# Minibinder variants against an Aminobacterium IstB domain protein

The target is the IstB domain ATP-binding protein from Aminobacterium.

Target sequence: MTEAARSIDVLLSAYQPHALEQSRERALDYVRRLLNDPFLKQSDLYGSTVDFLAAMEQEGYCANCPGLGACKYRGLRWAVSGESLFGRQVLVAGIGNCSDREKHELQKKTEQLIKTSKIPDAMERCSFETFQTVGDPVIRTAKGLAMACVEDGSSLILGGGTGVGKTHLAIAMIQELTAKGKSAVFVPVVEILDEIRAGFDEGTAYKIQQAVKDADCVAIDDLGAQRKDKSWVDERLFSLIDARYRSGKQTIITTNACSMSQLKEMLGEHGTRIVSRLTEMAQPLFIKARDFRTRKNVQQKLPVGRNRNA

Starting binder: SITQIFFLEIMEWIKNLKKFDEYLEKTDIDKLSKKEKLDVEFRKSQLNYMQKRYKQKIKALLQ

Predicted complex (target, then binder):
């Protein structure tokens, strides 16, 4: 150890330290220009001078960017950033994605998230753009609330009779969240219960239950319509909802119930516990049924651009 | 060349590590002021960071 340290000292004394000093000066001048700050000092640069020089060289390459497909750095770029270390402010050169690579990675993530969202093929067209309010202020309020929840991450309960567009809004929310790079899953409640019933005795994978527990957002469709089940199945369903409550994760519920009290009755013996959690975690909106046949006929026959809600 | 600068920097880092080890052997850390203790931790962090960077670059060169 001591003999190796002495040998290193001899090598350093024989080398010309001016080359390293000159390289440090070039790196500092580069960073001063990059940040438009002529008062930066060598002590402000943390880490290897070689990394700052690589950033400087790459700037020249990126000035004539050949595109992501031809990039010799594969979309990885040196960036200079500030760090706070032990009470000192320093600058570090690190590698991250360039803007083109960031866009590409987001597109790949979005494509994978769409595959895992479990949206039925028949419902792929369900978006906020295709959702019809048909001059009904309650339905317009529901659309507006669903869009707001997409933006702020709030949980939502959509209740009311069939044909008011609850499932459409839930899927529209899932699609928007997926496009934003969030893991968002649409699951009919009966599929959750079917997986629970298939459970431990058959050694099945818990793909649906894991998605319900871990996804950034889950839409549980048609809660309360399921047949009465064994106590342990309903207890597991409560446990999944409770896990989302405790972790503060966004949960969307659709139900044919017209009130939280009716939802509690539809859920039977476990309804009090489930509704208690849903009331604490989500904003409810219950949509009263209207004459849906009139709304459908009007849309099919009218010219493009008719919007009574405007 | 960038390779020559890289090896010069490693040689300097080795010298600085030796100096820092000698400083620690001669210094009662418990008697340092709060500011002096932060400076010691900053220096230790810097030497460790450089070690990690050198290992990564050497591995890349040997590929």
């Amino acid at each position: 150890m001591t003999e190796a340290a002495r040998s290193i000292d001899v090598l350093l004394s024989a080398y010309q330290p001016h080359a390293l000093e000159q390289s440090r000066e070039r790196a500092l001048d580069y960073v001063r220009r990059l940040l438009n700050d002529p008062f930066l000092k060598q002590s402000d640069l943390y880490g290897s001078t070689v990394d700052f020089l690589a950033a400087m060289e790459q700037e020249g390459y990126c000035a004539n960017c050949p595109g992501l497909g031809a990039c010799k750095y594969r979309g990885l770029r040196w960036a200079v950033s500030g760090e706070s270390l032990f009470g000192r402010q320093v600058l570090v050169a690190g590698i991250g994605n360039c803007s083109d690579r960031e866009k590409h990675e987001l597109q790949k993530k979005t494509e994978q998230l769409i595959k895992t969202s479990k949206i039925p093929d028949a419902m792929e067209r369900c978006s906020f753009e295709t959702f019809q309010t048909v001059g009904d202020p309650v339905i317009r309020t529901a659309k507006g609330l669903a869009m707001a929840c997409v933006e702020d991450g709030s949980s939502l309960i959509l209740g009311g009779g069939t044909g008011v567009g609850k499932t459409h809004l839930a899927i529209a929310m899932i699609q928007e969240l997926t496009a934003k790079g969030k893991s968002a899953v649409f699951v009919p409640v009966v599929e959750i219960l079917d997986e629970i019933r298939a459970g431990f005795d058959e050694g099945t994978a818990y793909k649906i239950q894991q998605a319900v527990k871990d996804a950034d957002c889950v839409a549980i469709d048609d809660l309360g319509a399921q047949r009465k089940d064994k106590s342990w199945v309903d207890e597991r369903l409560f446990s999944l909802i409770d896990a989302r409550y405790r972790s503060g994760k966004q949960t969307i519920i659709t139900t044919n119930a017209c009130s939280m009290s009716q939802l509690k009755e539809m859920l039977g013996e476990h309804g009090t516990r489930i509704v208690s959690r849903l009331t604490e975690m989500a904003q409810p909106l219950f949509i009263k049924a209207r004459d849906f046949r009139t709304r459908k006929n009007v849309q099919q026959k009218l010219p493009v651009g008719r919007n009574r809600n405007a | 060349s960038i390779t020559q600068i890289f090896f010069l920097e490693i040689m300097e880092w080795i010298k600085n590590l030796k100096k820092f080890d000698e400083y620690l052997e001669k210094t009662d850390i418990d008697k340092l002021s709060k500011k002096e203790k932060l400076d010691v931790e900053f220096r230790k962090s810097q030497l460790n960071y450089m070690q990690k960077r050198y290992k990564q670059k050497i591995k890349a060169l040997l590929q």

All structures and binding effects here are computational predictions, not experimental measurements.

## 1. F6D and M50R

The F6D/M50R mutant shows greatly reduced predicted binding. In the starting binder, F6 on helix 1 rests against target V50, and M50 on helix 2 covers target G47 and S48. The mutant cannot be placed reliably, perhaps because charges are poorly tolerated at these packing sites. The starting binder remains the template, the design to which further substitutions are applied.

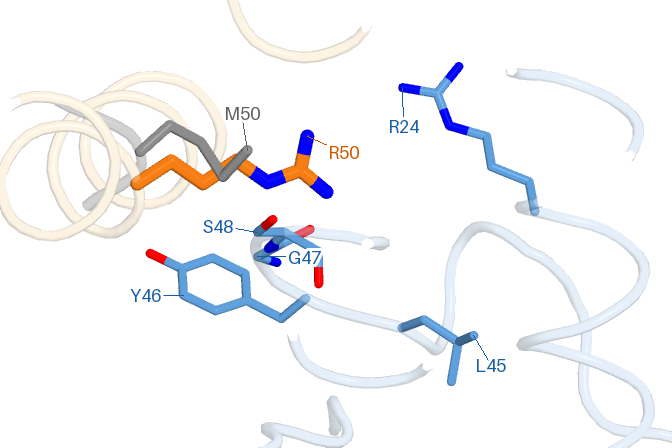
M50R overlaid on the template's pose near target G47 and S48, with the old side chain gray, the new one orange and target residues blue. The close-ups each come from a single predicted structure, whose polar contacts are dashed; only those that persist from model to model count as bonds in the text.

## 2. K57N and L61I

For K57N with L61I, both on helix 2, the model expects binding to hold roughly steady. Binder K57 only grazes target V50 and D51, so asparagine, which makes no lasting contact, seems to give up little. Neither residue at binder position 61 engages the target. The template is unchanged.

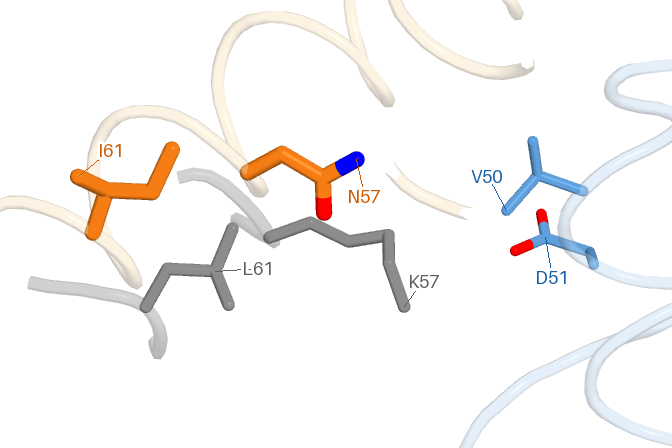
K57N and L61I, with target V50 and D51.

## 3. M50L and Y54H

The M50L/Y54H mutant probably binds more strongly, according to the model. Leucine covers target G47 and S48 as methionine did, and binder position 54, also on helix 2, has no stable contact before or after. Elsewhere, binder K57 gains a hydrogen bond to target S48, while binder E9 loses its packing against target L20. The less flexible leucine may suit the target loop, but neither substitution is tested alone. Both enter the template.

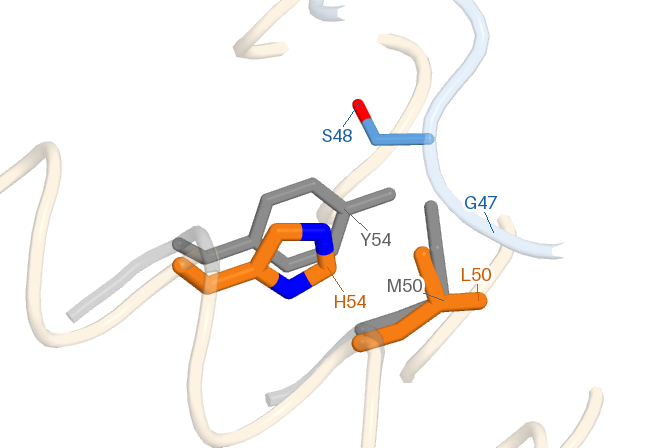
M50L and Y54H, with target G47 and S48.

## 4. F6K and F42I

F6K and F42I together are expected to lower affinity. On helix 2, binder F42 nestles among target Y46, L85, F86, R88 and V90, whereas isoleucine reaches only R88. Binder position 6 merely brushes target V50 either way. Other contacts also shift, but the likeliest cause is that a smaller, branched side chain cannot fill this largely hydrophobic site. Neither substitution is kept.

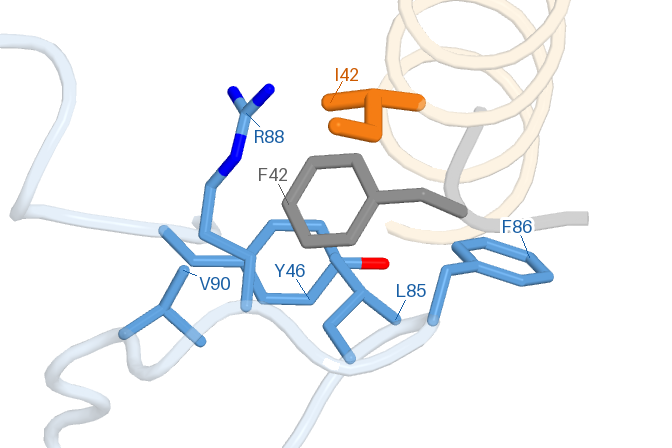
F42I among target Y46, L85, F86, R88 and V90.

## 5. E9S and E41K

With E9S and E41K in place, predicted binding is far weaker than the template's. On helix 1, binder E9 hydrogen-bonds to target S48 and the backbone of T49. Serine appears too short to make these bonds. Binder position 41 lies against target F86 as either glutamate or lysine, which points toward E9S, although the charge reversal could contribute. The template stands.

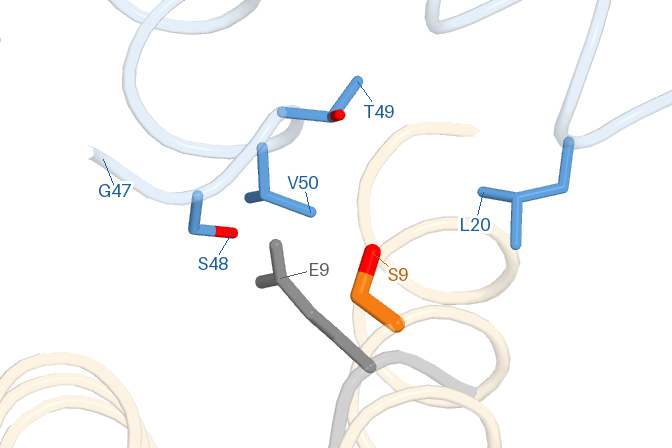
E9S beside target L20, S48, T49 and V50.

## 6. F6I and F42Q

The F6I/F42Q mutant shows a steep drop in computed binding and is set aside. It has no dependable bound structure from which to read new contacts. In the template, F6 is peripheral while F42 is well surrounded, so a polar amide replacing the ring near target L85 and V90 is the more plausible cause.

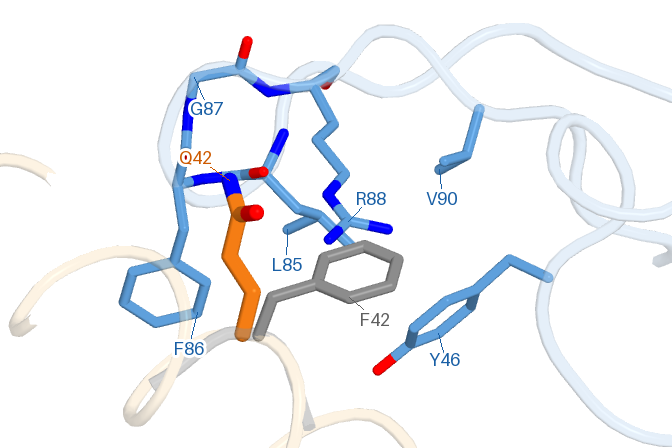
F42Q overlaid on the template's pose among target Y46, L85, F86, R88 and V90.

## 7. E9D and F42N

For E9D with F42N, the model expects binding to fall sharply, and it finds no convincing placement. Aspartate keeps the charge of binder E9 but may fall short of target S48 and T49. Asparagine lacks the broad nonpolar face of binder F42. Either loss could matter, and the template is retained.

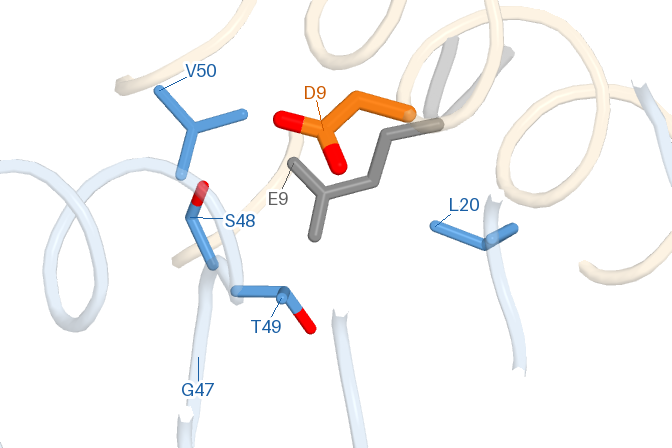
E9D overlaid on the template's pose near target S48 and T49.

## 8. I2L and L50K

The I2L/L50K mutant probably binds much less strongly, by the model's estimate. At the start of helix 1, leucine keeps the contact with target L53 and adds A54 and E57. Binder K50 still meets target G47 but, unlike leucine, misses S48. The cost of a charge against this loop may outweigh the added packing. Neither substitution carries forward.

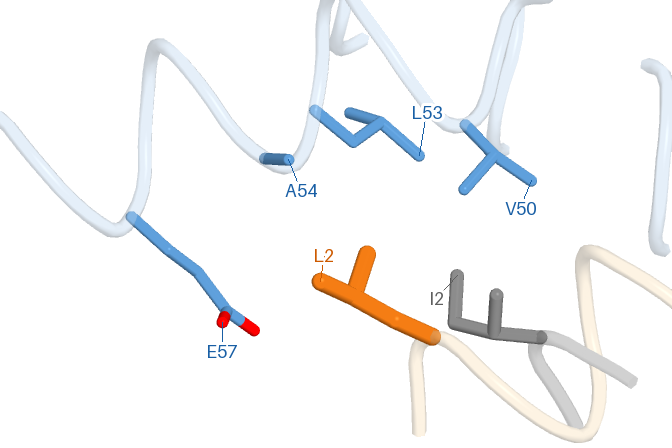
I2L beside target V50, L53, A54 and E57.

## 9. I2R and E9K

I2R and E9K are expected to lower affinity severely, and the bound arrangement becomes uncertain. Arginine puts a charge where binder I2 meets the hydrophobic target L53. Lysine cannot accept hydrogen bonds from target S48 and T49 as binder E9 can. Both changes plausibly hurt, and the template stays.

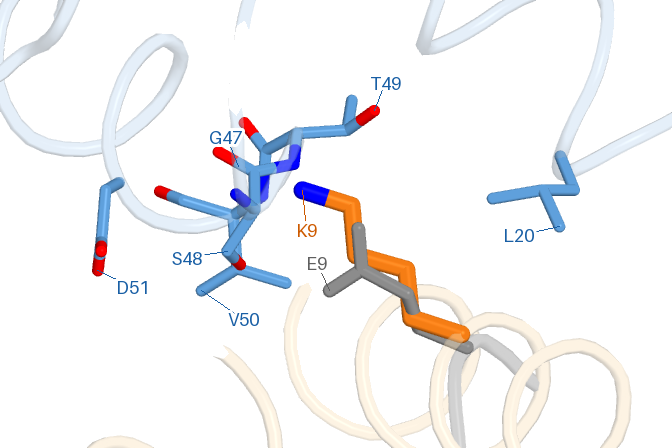
E9K overlaid on the template's pose near target S48, T49 and D51.

## 10. K52Y and K57H

With K52Y and K57H in place, the target is predicted to be engaged better than by the template. Binder K57 forms a hydrogen bond to target S48 and a salt bridge to D51. Histidine instead lies against target V50 and hydrogen-bonds to D51, while binder I5 loses its contact with V50. A compact polar ring may suit this mixed surface. Binder position 52 makes no lasting contact in either form, though an indirect contribution is possible. Both substitutions join the template.

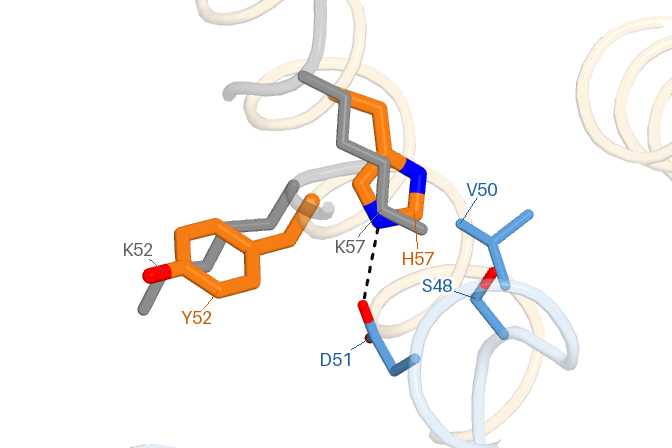
K57H and K52Y, with target S48, V50 and D51.

## 11. Q4S and I5Q

The Q4S/I5Q mutant shows much weaker modelled binding. On helix 1, binder I5 sits against A19, L20 and S23 of a target helix. Glutamine retains only S23, and its new hydrogen bond there apparently does not repay the lost hydrophobic packing. Q4S removes just a faint contact with target A14 and Y15. The pair is dropped.

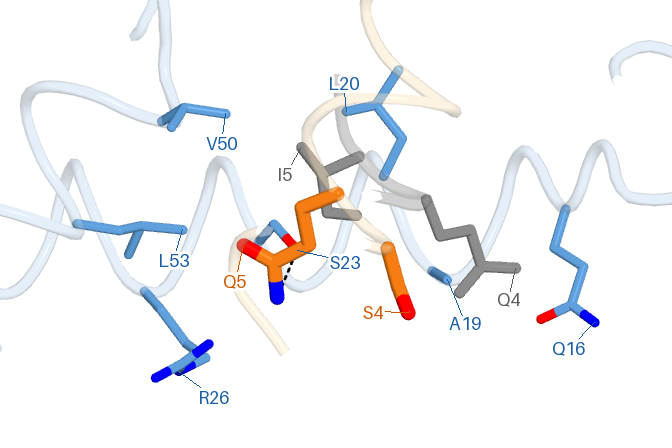
I5Q and Q4S, with target A19, L20 and S23.

## 12. Q4Y and Y49I

For Q4Y with Y49I, the model expects binding to fall. Binder position 4, previously marginal, now reaches target A19. On helix 2, however, binder Y49 spans target Y46 and G47, and isoleucine keeps only Y46. Losing the flat ring over this loop may cost more than the new contacts provide. The template is unchanged.

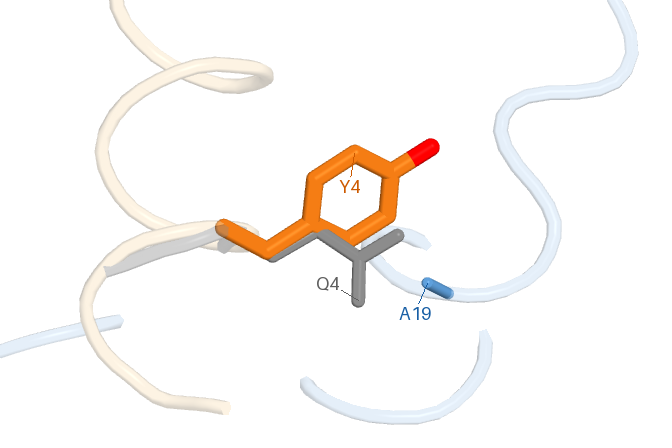
Q4Y near target A19, with the template overlaid on the mutant's pose.

## 13. F7M and R53Y

The F7M/R53Y mutant is predicted to bind far less strongly. Binder M7 reaches target L11 and L12, where F7 has no stable contact. Binder Y53 lies against target S48 and D51, but replaces the arginine's salt bridge to D51 with a hydrogen bond. Nearby, binder H57 loses target V50 and D51. Disruption around this acidic residue is the likely explanation, and neither substitution is adopted.

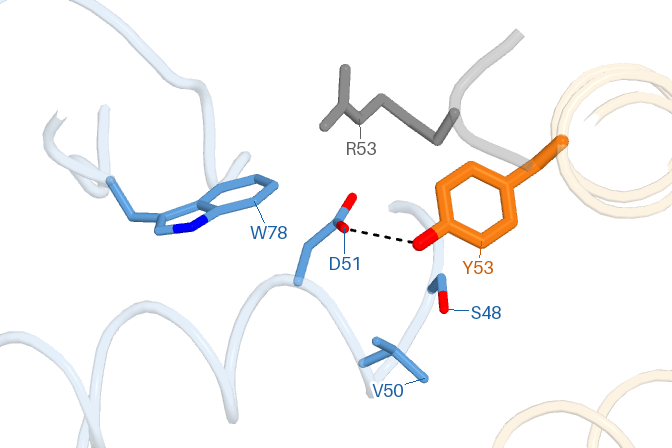
R53Y beside target S48, V50, D51 and W78.

## 14. Y49K and R53S

Y49K and R53S are expected to lower affinity greatly. Binder K49 keeps target Y46 but loses G47, and binder S53 offers target D51 a hydrogen bond in place of the salt bridge. Binder E9 also loses a hydrogen bond to target T49. This again suggests a role for the ring, the charge pair or both. The template stands.

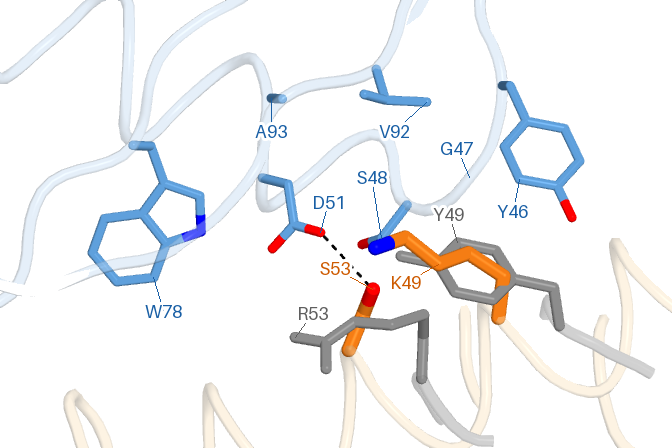
Y49K and R53S, with target Y46, G47 and D51.

## 15. F42I and Q46I

With F42I and Q46I in place, modelled engagement is far poorer than the template's, and no trustworthy complex emerges. Binder F42 and Q46 both lean on target Y46, so replacing them with branched aliphatic residues may undermine this patch. The pair is not kept.

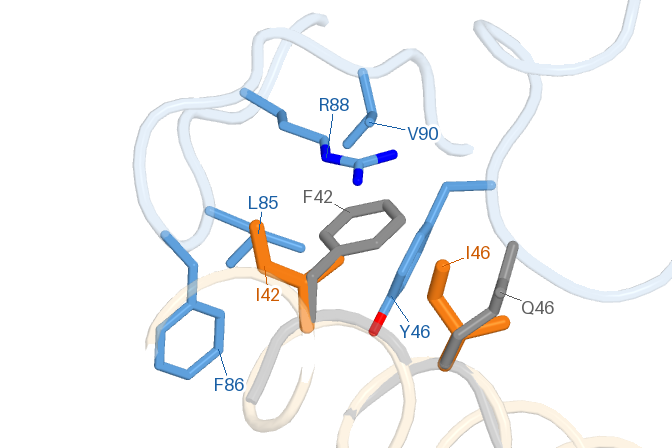
F42I and Q46I overlaid on the template's pose among target Y46, L85, F86, R88 and V90.

## What the target wants from a binder

The best design carries M50L, K52Y, Y54H and K57H. Its interface is confidently modelled, and its predicted binding is far better than the starting binder's.

Final binder: SITQIFFLEIMEWIKNLKKFDEYLEKTDIDKLSKKEKLDVEFRKSQLNYLQYRHKQHIKALLQ

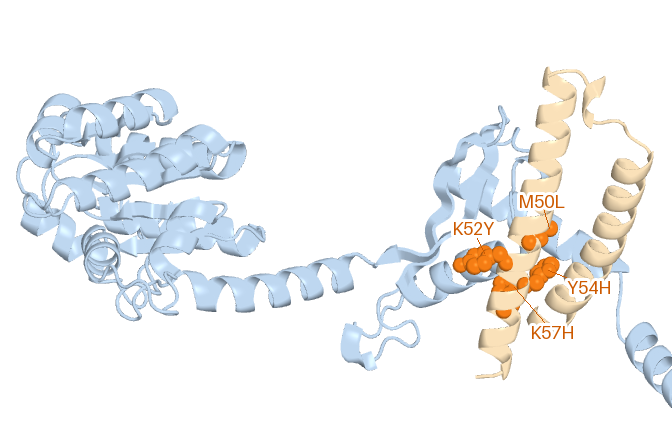
The final complex, with the target pale blue, the binder pale orange and side chains that differ from the start as orange spheres.

On helix 1, the predictions favor hydrophobic I2 and I5 against target L53 and the A19/L20 patch, respectively. They also favor E9, whose carboxylate has the reach to hydrogen-bond with target S48 and T49. Binder E12 pairs with target R24, though that position is never varied.

On helix 2, they favor aromatic F42 among target Y46, L85, F86, R88 and V90, with aromatic Y49 and nonpolar L50 covering the target's Y46–S48 loop. Target D51 is best served by a salt bridge from binder R53 and a hydrogen bond from binder H57.

The predictions argue against shortening or reversing the charge of binder E9, removing the rings of F42 or Y49, making I5 polar, charging position 50 or neutralizing R53. Extra contacts from binder positions 2, 4 and 7 do not offset the losses that accompany them. Because every mutant carries two substitutions, these preferences for individual positions remain inferences.